Target, the bacterial toxin YhaV: MQRHGWTLLFHDHFIGQLLKLRAAVLRAQEGDPEGFNVKFFRALLHLVQDVVPNDPARDEYRQGNTLGPAHRHWRRAKLGRRYRLFFRYDSKSKIIVYAWINDAQTLRSAGDKSDPYAVFQKMLARGNPPEDWDNLVSASRQDWDTQP

Starting nanobody (VHH): EVQLLESGGGLVQAGDSLRLSCAASGRSFSNYAMGWFRQAPGKEREFVAAISRVRGTAYYADSVKGRFTISRDNAKNTVYLQMNSLKPEDTAIYYCAATRAYASSKYFNPSNYAYWGQGTQVTVSS

Co-folded model of the target and the binder:
């Protein structure tokens, strides 16, 4: 998927999350087309497909040392007050990789073990998503909406 | 999973050209770097050419540089190998292969490719 001159890749974690959200949205659309799941999924897709690719290098996406000093190249986009979308980009290759977003059980709460930064930091420490750019891209796909 | 099917092999004279095609199944083709390998009787399978998944950058074995051209058409889920100025030493079974690897250093070794076609025979007579 290409947007604003960037190739968008979706890590396997994030693909699983997008498919679950789409399934929930499809079930809700006939009964509650303006419900939270529909609005959230619409906002998430807009963030992923338009907002971030317009300029992934924006200073607002920097998280500093919040994931630890070894993980400064990870970026995050805020979705409302309570959700964080984690991604990386490479300006030479024009690739963006979306890796993970927190859910209702891991909402933003500074100092809590369920906080999105604490959860994602543990995921990185376990090596999934991979820290190595080549391995991260290898574990990522352009087409999130097609299942094998 | 991707399934790969080669076509276009045959018997030709030295100096002739052939074009091999490799059709991939599914919409996932753009997620793969594609390679061509060949195996002559009594030899190990050897690298011929590869094309990257994002930028479409081509890589060649020294023995085929300037004679062979790899290309891909993501809309048709197909990779091609244009083989010009064929020599008897090009005689082999040619295999199409697919890998999710991003680093180009991994394209040259057949062990880095997860999916393989059944092969197509190319025979070049003198």
């Amino acid at each position: 998927m290409q947007r604003h001159g960037w190739t968008l890749l979706f890590h396997d974690h994030f693909i699983g999350q997008l498919l679950k959200l789409r399934a929930a949205v499809l079930r809700a659309q006939e009964g509650d087309p303006e419900g939270f799941n529909v609005k959230f999924f619409r906002a998430l897709l807009h963030l992923v497909q338009d907002v971030v690719p317009n300029d992934p290098a924006r200073d607002e996406y920097r998280q500093g040392n919040t994931l630890g000093p070894a993980h400064r190249h990870w970026r995050r986009a805020k979705l409302g007050r309570r959700y964080r979308l984690f991604f990386r980009y490479d300006s030479k290759s024009k690739i963006i990789v979306y890796a993970w977003i927190n859910d209702a059980q891991t909402l933003r709460s500074a100092g809590d073990k369920s906080d999105p930064y604490a959860v994602f930091q543990k995921m990185l420490a376990r090596g999934n998503p991979p820290e190595d750019w080549d391995n991260l891209v290898s574990a990522s796909r352009q087409d999130w909406d097609t299942q094998p | 999973e991707v399934q790969l099917l080669e076509s276009g092999g045959g018997l030709v004279q030295a100096g002739d050209s052939l074009r091999l095609s490799c059709a991939a199944s599914g919409r996932s083709f753009s997620n793969y770097a594609m390679g061509w390998f060949r195996q002559a009787p009594g030899k190990e399978r050897e690298f011929v050419a590869a094309i990257s998944r994002v930028r479409g950058t081509a890589y060649y074995a020294d023995s085929v540089k300037g004679r062979f051209t790899i290309s891909r058409d993501n809309a048709k889920n197909t990779v091609y190998l244009q083989m010009n100025s064929l020599k008897p030493e090009d005689t082999a079974i040619y295999y199409c292969a697919a890998t999710r690897a991003y680093a180009s250093s991994k394209y040259f070794n057949p062990s880095n490719y997860a999916y393989w076609g059944q092969g197509t025979q190319v025979t070049v007579s003198s």

The site on YhaV combined a helix (W133 to A139), the following loop (S140 to D143), strand residues T7, L9 and I95, and loop residue S93. At the start, the nanobody's CDR1 lay along the target's C-terminal stretch, CDR2 reached the strands, and CDR3 covered the helix. Residues are numbered sequentially along each chain, not by an antibody scheme. Every structure and outcome here was computed, and none was measured in a lab. Each step was made from, and compared with, the best design so far, called the parent sequence.

## Step 1: S30I

S30I in CDR1 was predicted to diminish binding. The serine had only grazed target Q142, and with isoleucine the nanobody could not be placed reliably. A branched, nonpolar side chain may fit poorly beside that polar loop. The mutation was dropped.

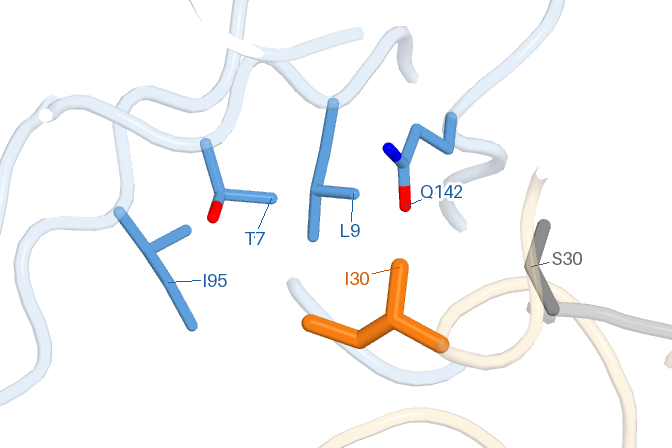
S30I near target T7, L9, I95 and Q142, with the old side chain gray, the new one orange and the target's residues blue. These views use one predicted model apiece and draw its polar contacts as dashes; a bond that most other predictions lack is treated as absent in the text.

## Step 2: R100G+A103S

Predicted affinity decreased with R100G+A103S in CDR3. Binder R100 had formed a salt bridge with target D12 and hydrogen bonds to the backbone of S138 and S140, while binder A103 had rested against target D134. The variant had no dependable binding mode. Losing the arginine side chain was a plausible cause, though the two mutations were not separated.

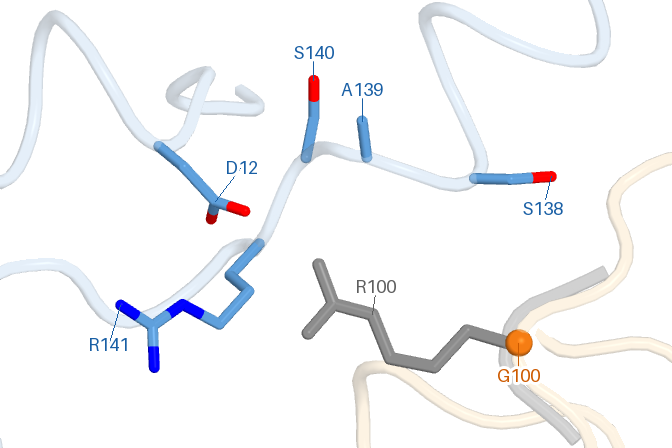
R100G, laid onto the parent's pose, with target D12 and S138 to R141.

## Step 3: N31S

N31S in CDR1 was predicted to be damaging. The asparagine had lain against target R141 and hydrogen-bonded to D143 and the backbone of Q142. With serine, the modelled complex became uncertain, perhaps because a short hydroxyl cannot span the partners that an amide reaches.

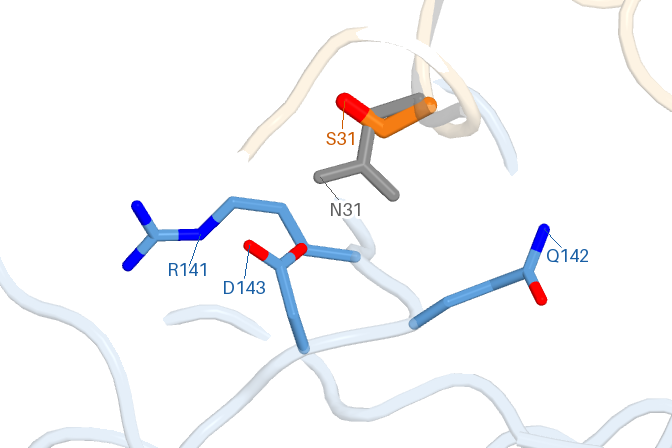
N31S, overlaid on the parent's pose, beside target R141, Q142 and D143.

## Step 4: V54I+R100N+K106R

The combination V54I+R100N+K106R lowered predicted affinity. In the parent sequence, V54 of CDR2 sat against target T7 and I95, and K106 of CDR3 only brushed target N135. No trustworthy placement emerged to show new contacts. As in step 2, binder R100 lost its charge and reach, but either conservative mutation could also have contributed.

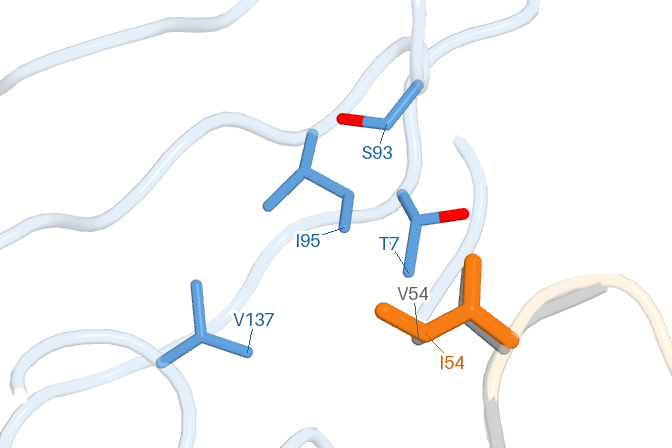
V54I, laid onto the parent's pose, with target T7, S93, I95 and V137.

## Step 5: S30L+N31D+Y102S

S30L+N31D+Y102S was predicted to diminish binding, so the starting design remained the parent sequence. Binder Y102 had covered target I95, D134 and V137, a surface too broad for serine. N31D took away a hydrogen-bond donor and put a negative charge near target D143, and S30L added bulk by target Q142. Any of these might explain why the variant found no clear position.

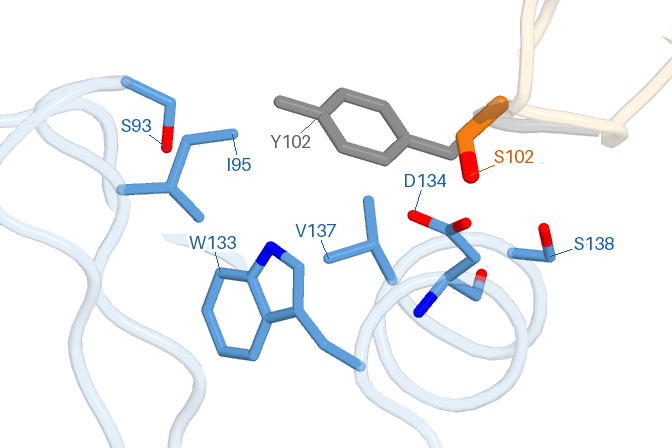
Y102S, overlaid on the parent's pose, among target I95, W133, D134, V137 and S138.

## Step 6: R53W+A103K

R53W+A103K was predicted to boost binding and became the parent sequence. In CDR2, R53 had hydrogen-bonded to the backbone of target V137 and S140, whereas tryptophan lay against L9, V137 and Q142. Binder K103 touched target D134, as alanine had. Elsewhere, the backbone of binder S30 gained a hydrogen bond to target Q142, and binder R100 lost its salt bridge to D12 and its packing against R141.

Covering nonpolar L9 and V137 with an indole ring may have outweighed those losses, although this step alone could not divide the credit.

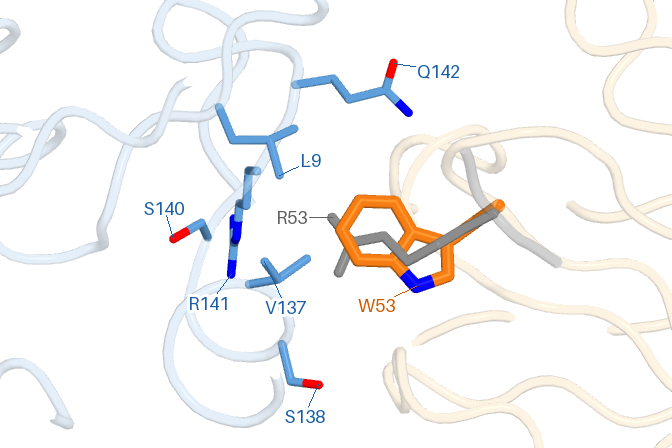
R53W with target L9, V137, S140 and Q142.

## Step 7: A101H

With A101H in CDR3, predicted affinity decreased and the parent sequence was retained. Alanine had made only glancing contact with target S138, and the histidine variant could not be positioned with confidence. So slight a contact did not explain the loss.

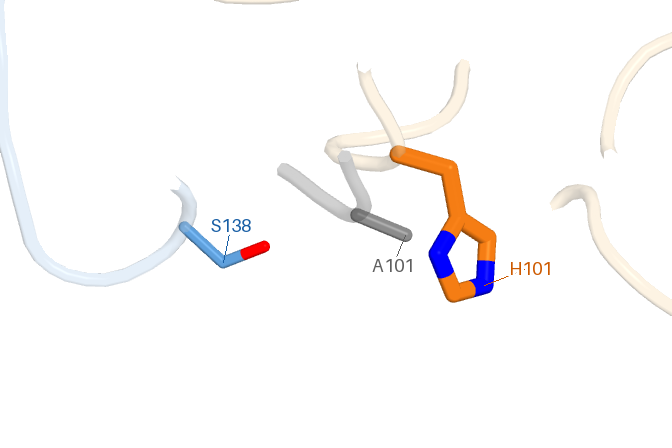
A101H beside target S138.

## Step 8: Y102K

Y102K was predicted to be severely damaging. The tyrosine ring had rested on target I95, D134 and V137 while its backbone hydrogen-bonded to S138, and no reliable complex formed with lysine. This single mutation suggested that the patch needed a broad ring, for which a positive charge near D134 was no substitute.

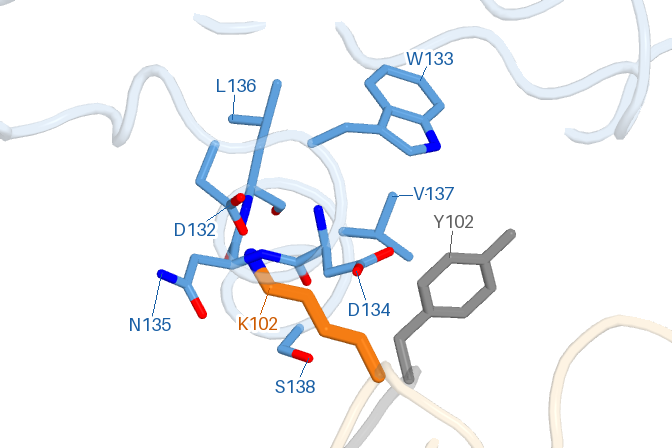
Y102K, laid onto the parent's pose, along target D132 to S138.

## Step 9: R27I

Predicted affinity increased with R27I in CDR1, which was carried forward. In the parent sequence, R27 lay close to target R141, bringing positive charges together. Isoleucine made no lasting contact with the target, so the gain probably came from relieving that repulsion.

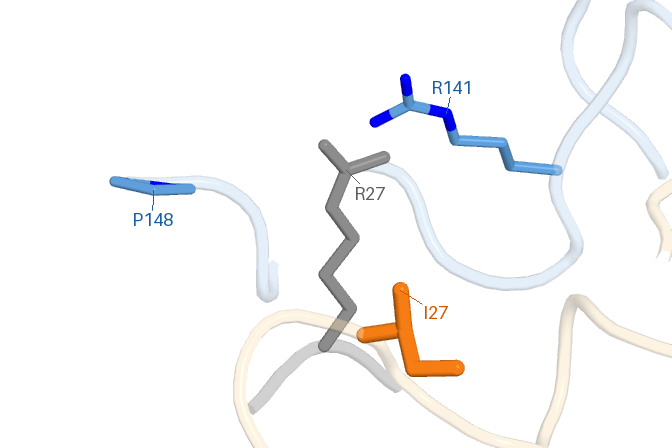
R27I with target R141 and P148.

## Step 10: S30I+A101Y+K103P

S30I+A101Y+K103P was predicted to diminish binding sharply and was set aside. Binder S30 had bonded through its backbone to target Q142, A101 had skimmed target S138, and K103 had leaned on target D134. The variant's placement was too uncertain to interpret. S30I was a natural suspect, having been unfavorable alone in step 1, but this step did not isolate it.

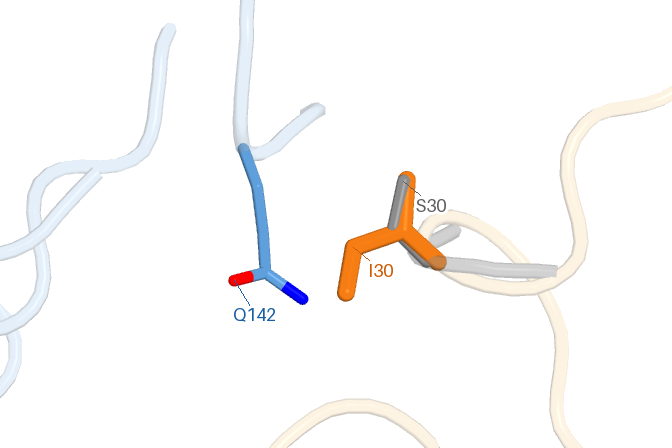
S30I, overlaid on the parent's pose, beside target Q142.

## Step 11: S28G+R55H+A101Y

S28G+R55H+A101Y was predicted to be advantageous, and all three mutations entered the parent sequence. Binder position 28 had no persistent target contact before or after. H55 kept the hydrogen bond that arginine had made to the backbone of target S93, and Y101, like alanine, scarcely met target S138. The backbone of binder R100 lost a hydrogen bond to S138, though its side chain still bonded there.

These contacts did not account for the gain. The step did show that a large ring could be accommodated at 101, so size alone was unlikely to explain the histidine result in step 7.

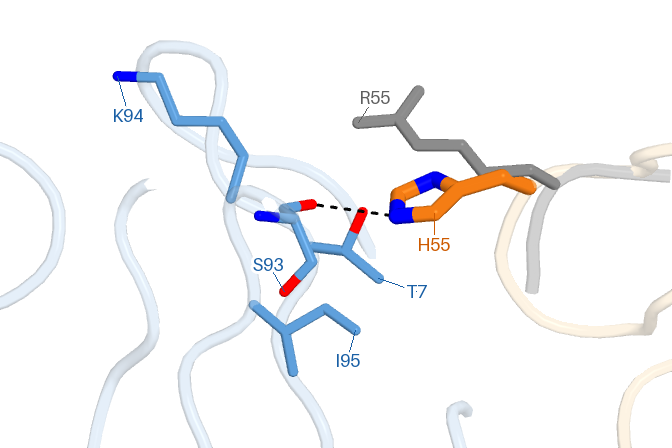
R55H near target T7, S93, K94 and I95.

## Step 12: S30G+R100S+Y102D

Predicted affinity fell steeply with S30G+R100S+Y102D, which was discarded. The mutations removed the arginine that bonded to the backbone of target S138 and S140, and replaced the ring over I95 and V137 with a carboxylate near target D134. Glycine may also have loosened the binder backbone that bonded to Q142. No convincing complex remained. Step 8 suggested that losing Y102 could have been enough by itself.

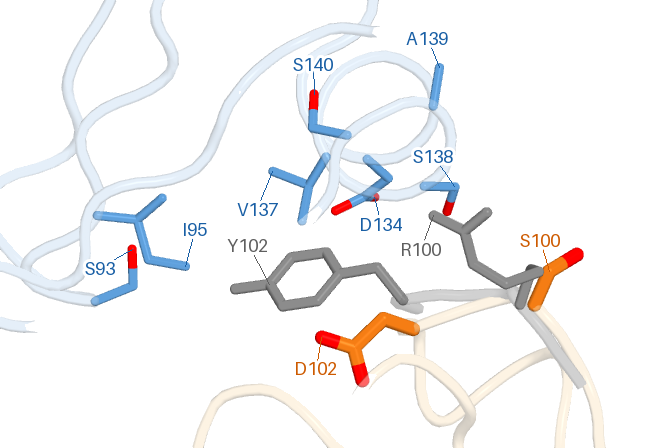
R100S+Y102D, laid onto the parent's pose, with target I95, D134, V137, S138 and S140.

## Step 13: K103P

K103P alone was predicted to boost binding and was kept. Proline sat against target D134 as lysine had, and neighboring binder Y102 gained contact with target S138. A positive charge was evidently unnecessary here, and proline may have held CDR3 in a shape that seated the tyrosine better. With A101Y and K103P both now accepted, S30I looked the likeliest problem in step 10, although the surrounding sequence differed.

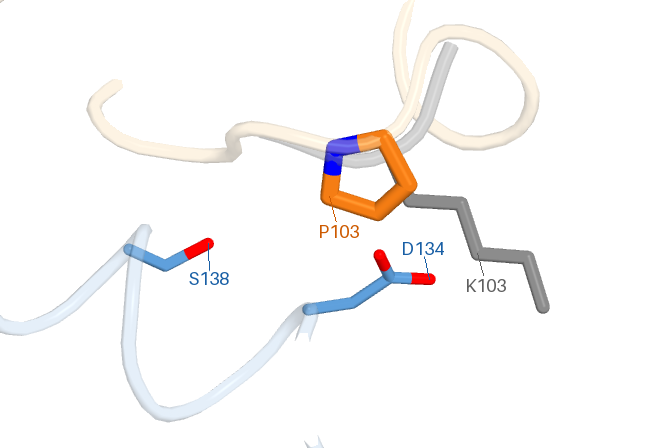
K103P beside target D134 and S138.

## Step 14: W53R

The reversion W53R decreased predicted affinity, so tryptophan stayed. Arginine recovered its hydrogen bonds to the backbone of target V137 and S140, but gave up the packing against L9, V137 and Q142 and a backbone hydrogen bond to Q142. Binder R100 regained contact with target R141 while losing its bond to the S138 backbone, and binder Y102 no longer pressed against S138. This isolated position 53 and supported the inference that aromatic packing suited it better than arginine's polar bonds.

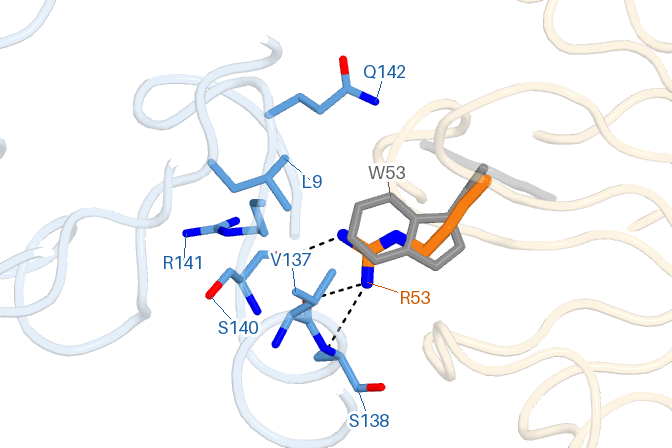
W53R with target L9, V137, S140 and Q142.

## Step 15: H55W

H55W in CDR2 was predicted to be highly damaging and was not kept. Tryptophan preserved the hydrogen bond to the backbone of target S93 and added contact with target Q2, so the contacts left the loss unexplained. The rigid, bulky indole may have fitted less easily than a smaller histidine or a flexible arginine.

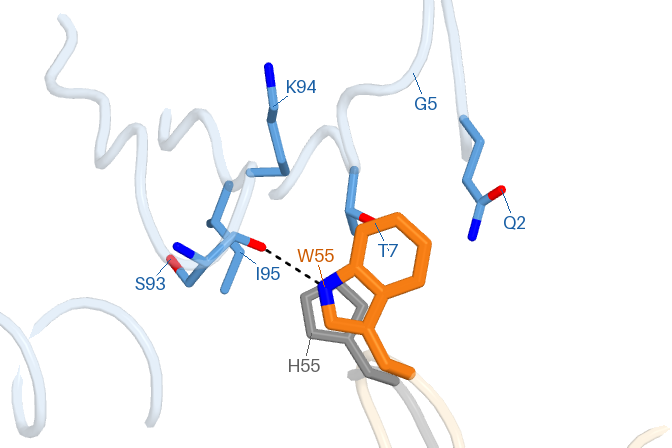
H55W near target Q2, T7, S93 and I95.

## The resulting design

The best design came from step 13 and carried R27I+S28G+R53W+R55H+A101Y+A103P relative to the start. Its predicted binding was far better than the starting nanobody's, and its interface was modelled with moderate confidence.

Final sequence: EVQLLESGGGLVQAGDSLRLSCAASGIGFSNYAMGWFRQAPGKEREFVAAISWVHGTAYYADSVKGRFTISRDNAKNTVYLQMNSLKPEDTAIYYCAATRYYPSSKYFNPSNYAYWGQGTQVTVSS

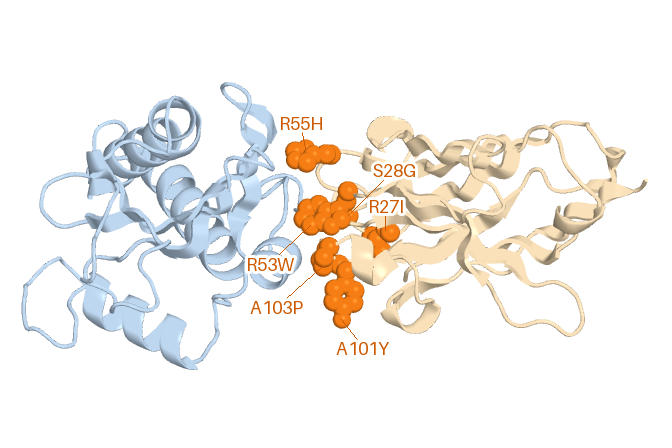
The final complex, with the target pale blue, the binder pale orange and the side chains that differ from the start as orange spheres.

## What the predictions favored

The predictions favored aromatic side chains over the target's nonpolar patch: binder W53 on L9 and V137, and binder Y102 on I95 and V137, with V54 alongside on T7 and I95. Around this core they favored hydrogen bonds, largely to the target's backbone: the amide of binder N31 to Q142 and D143, R100 to S138 and S140, and H55 to S93. Every variant lacking R100 fared worse, though it was never mutated alone. Proline was preferred to lysine at binder position 103, and uncharged isoleucine to arginine at 27, near target R141.

The binder changes to avoid, by these predictions, were removing the ring at 53 or 102, shortening N31 to serine, and placing a bulky aliphatic residue at 30, histidine at 101 or tryptophan at 55.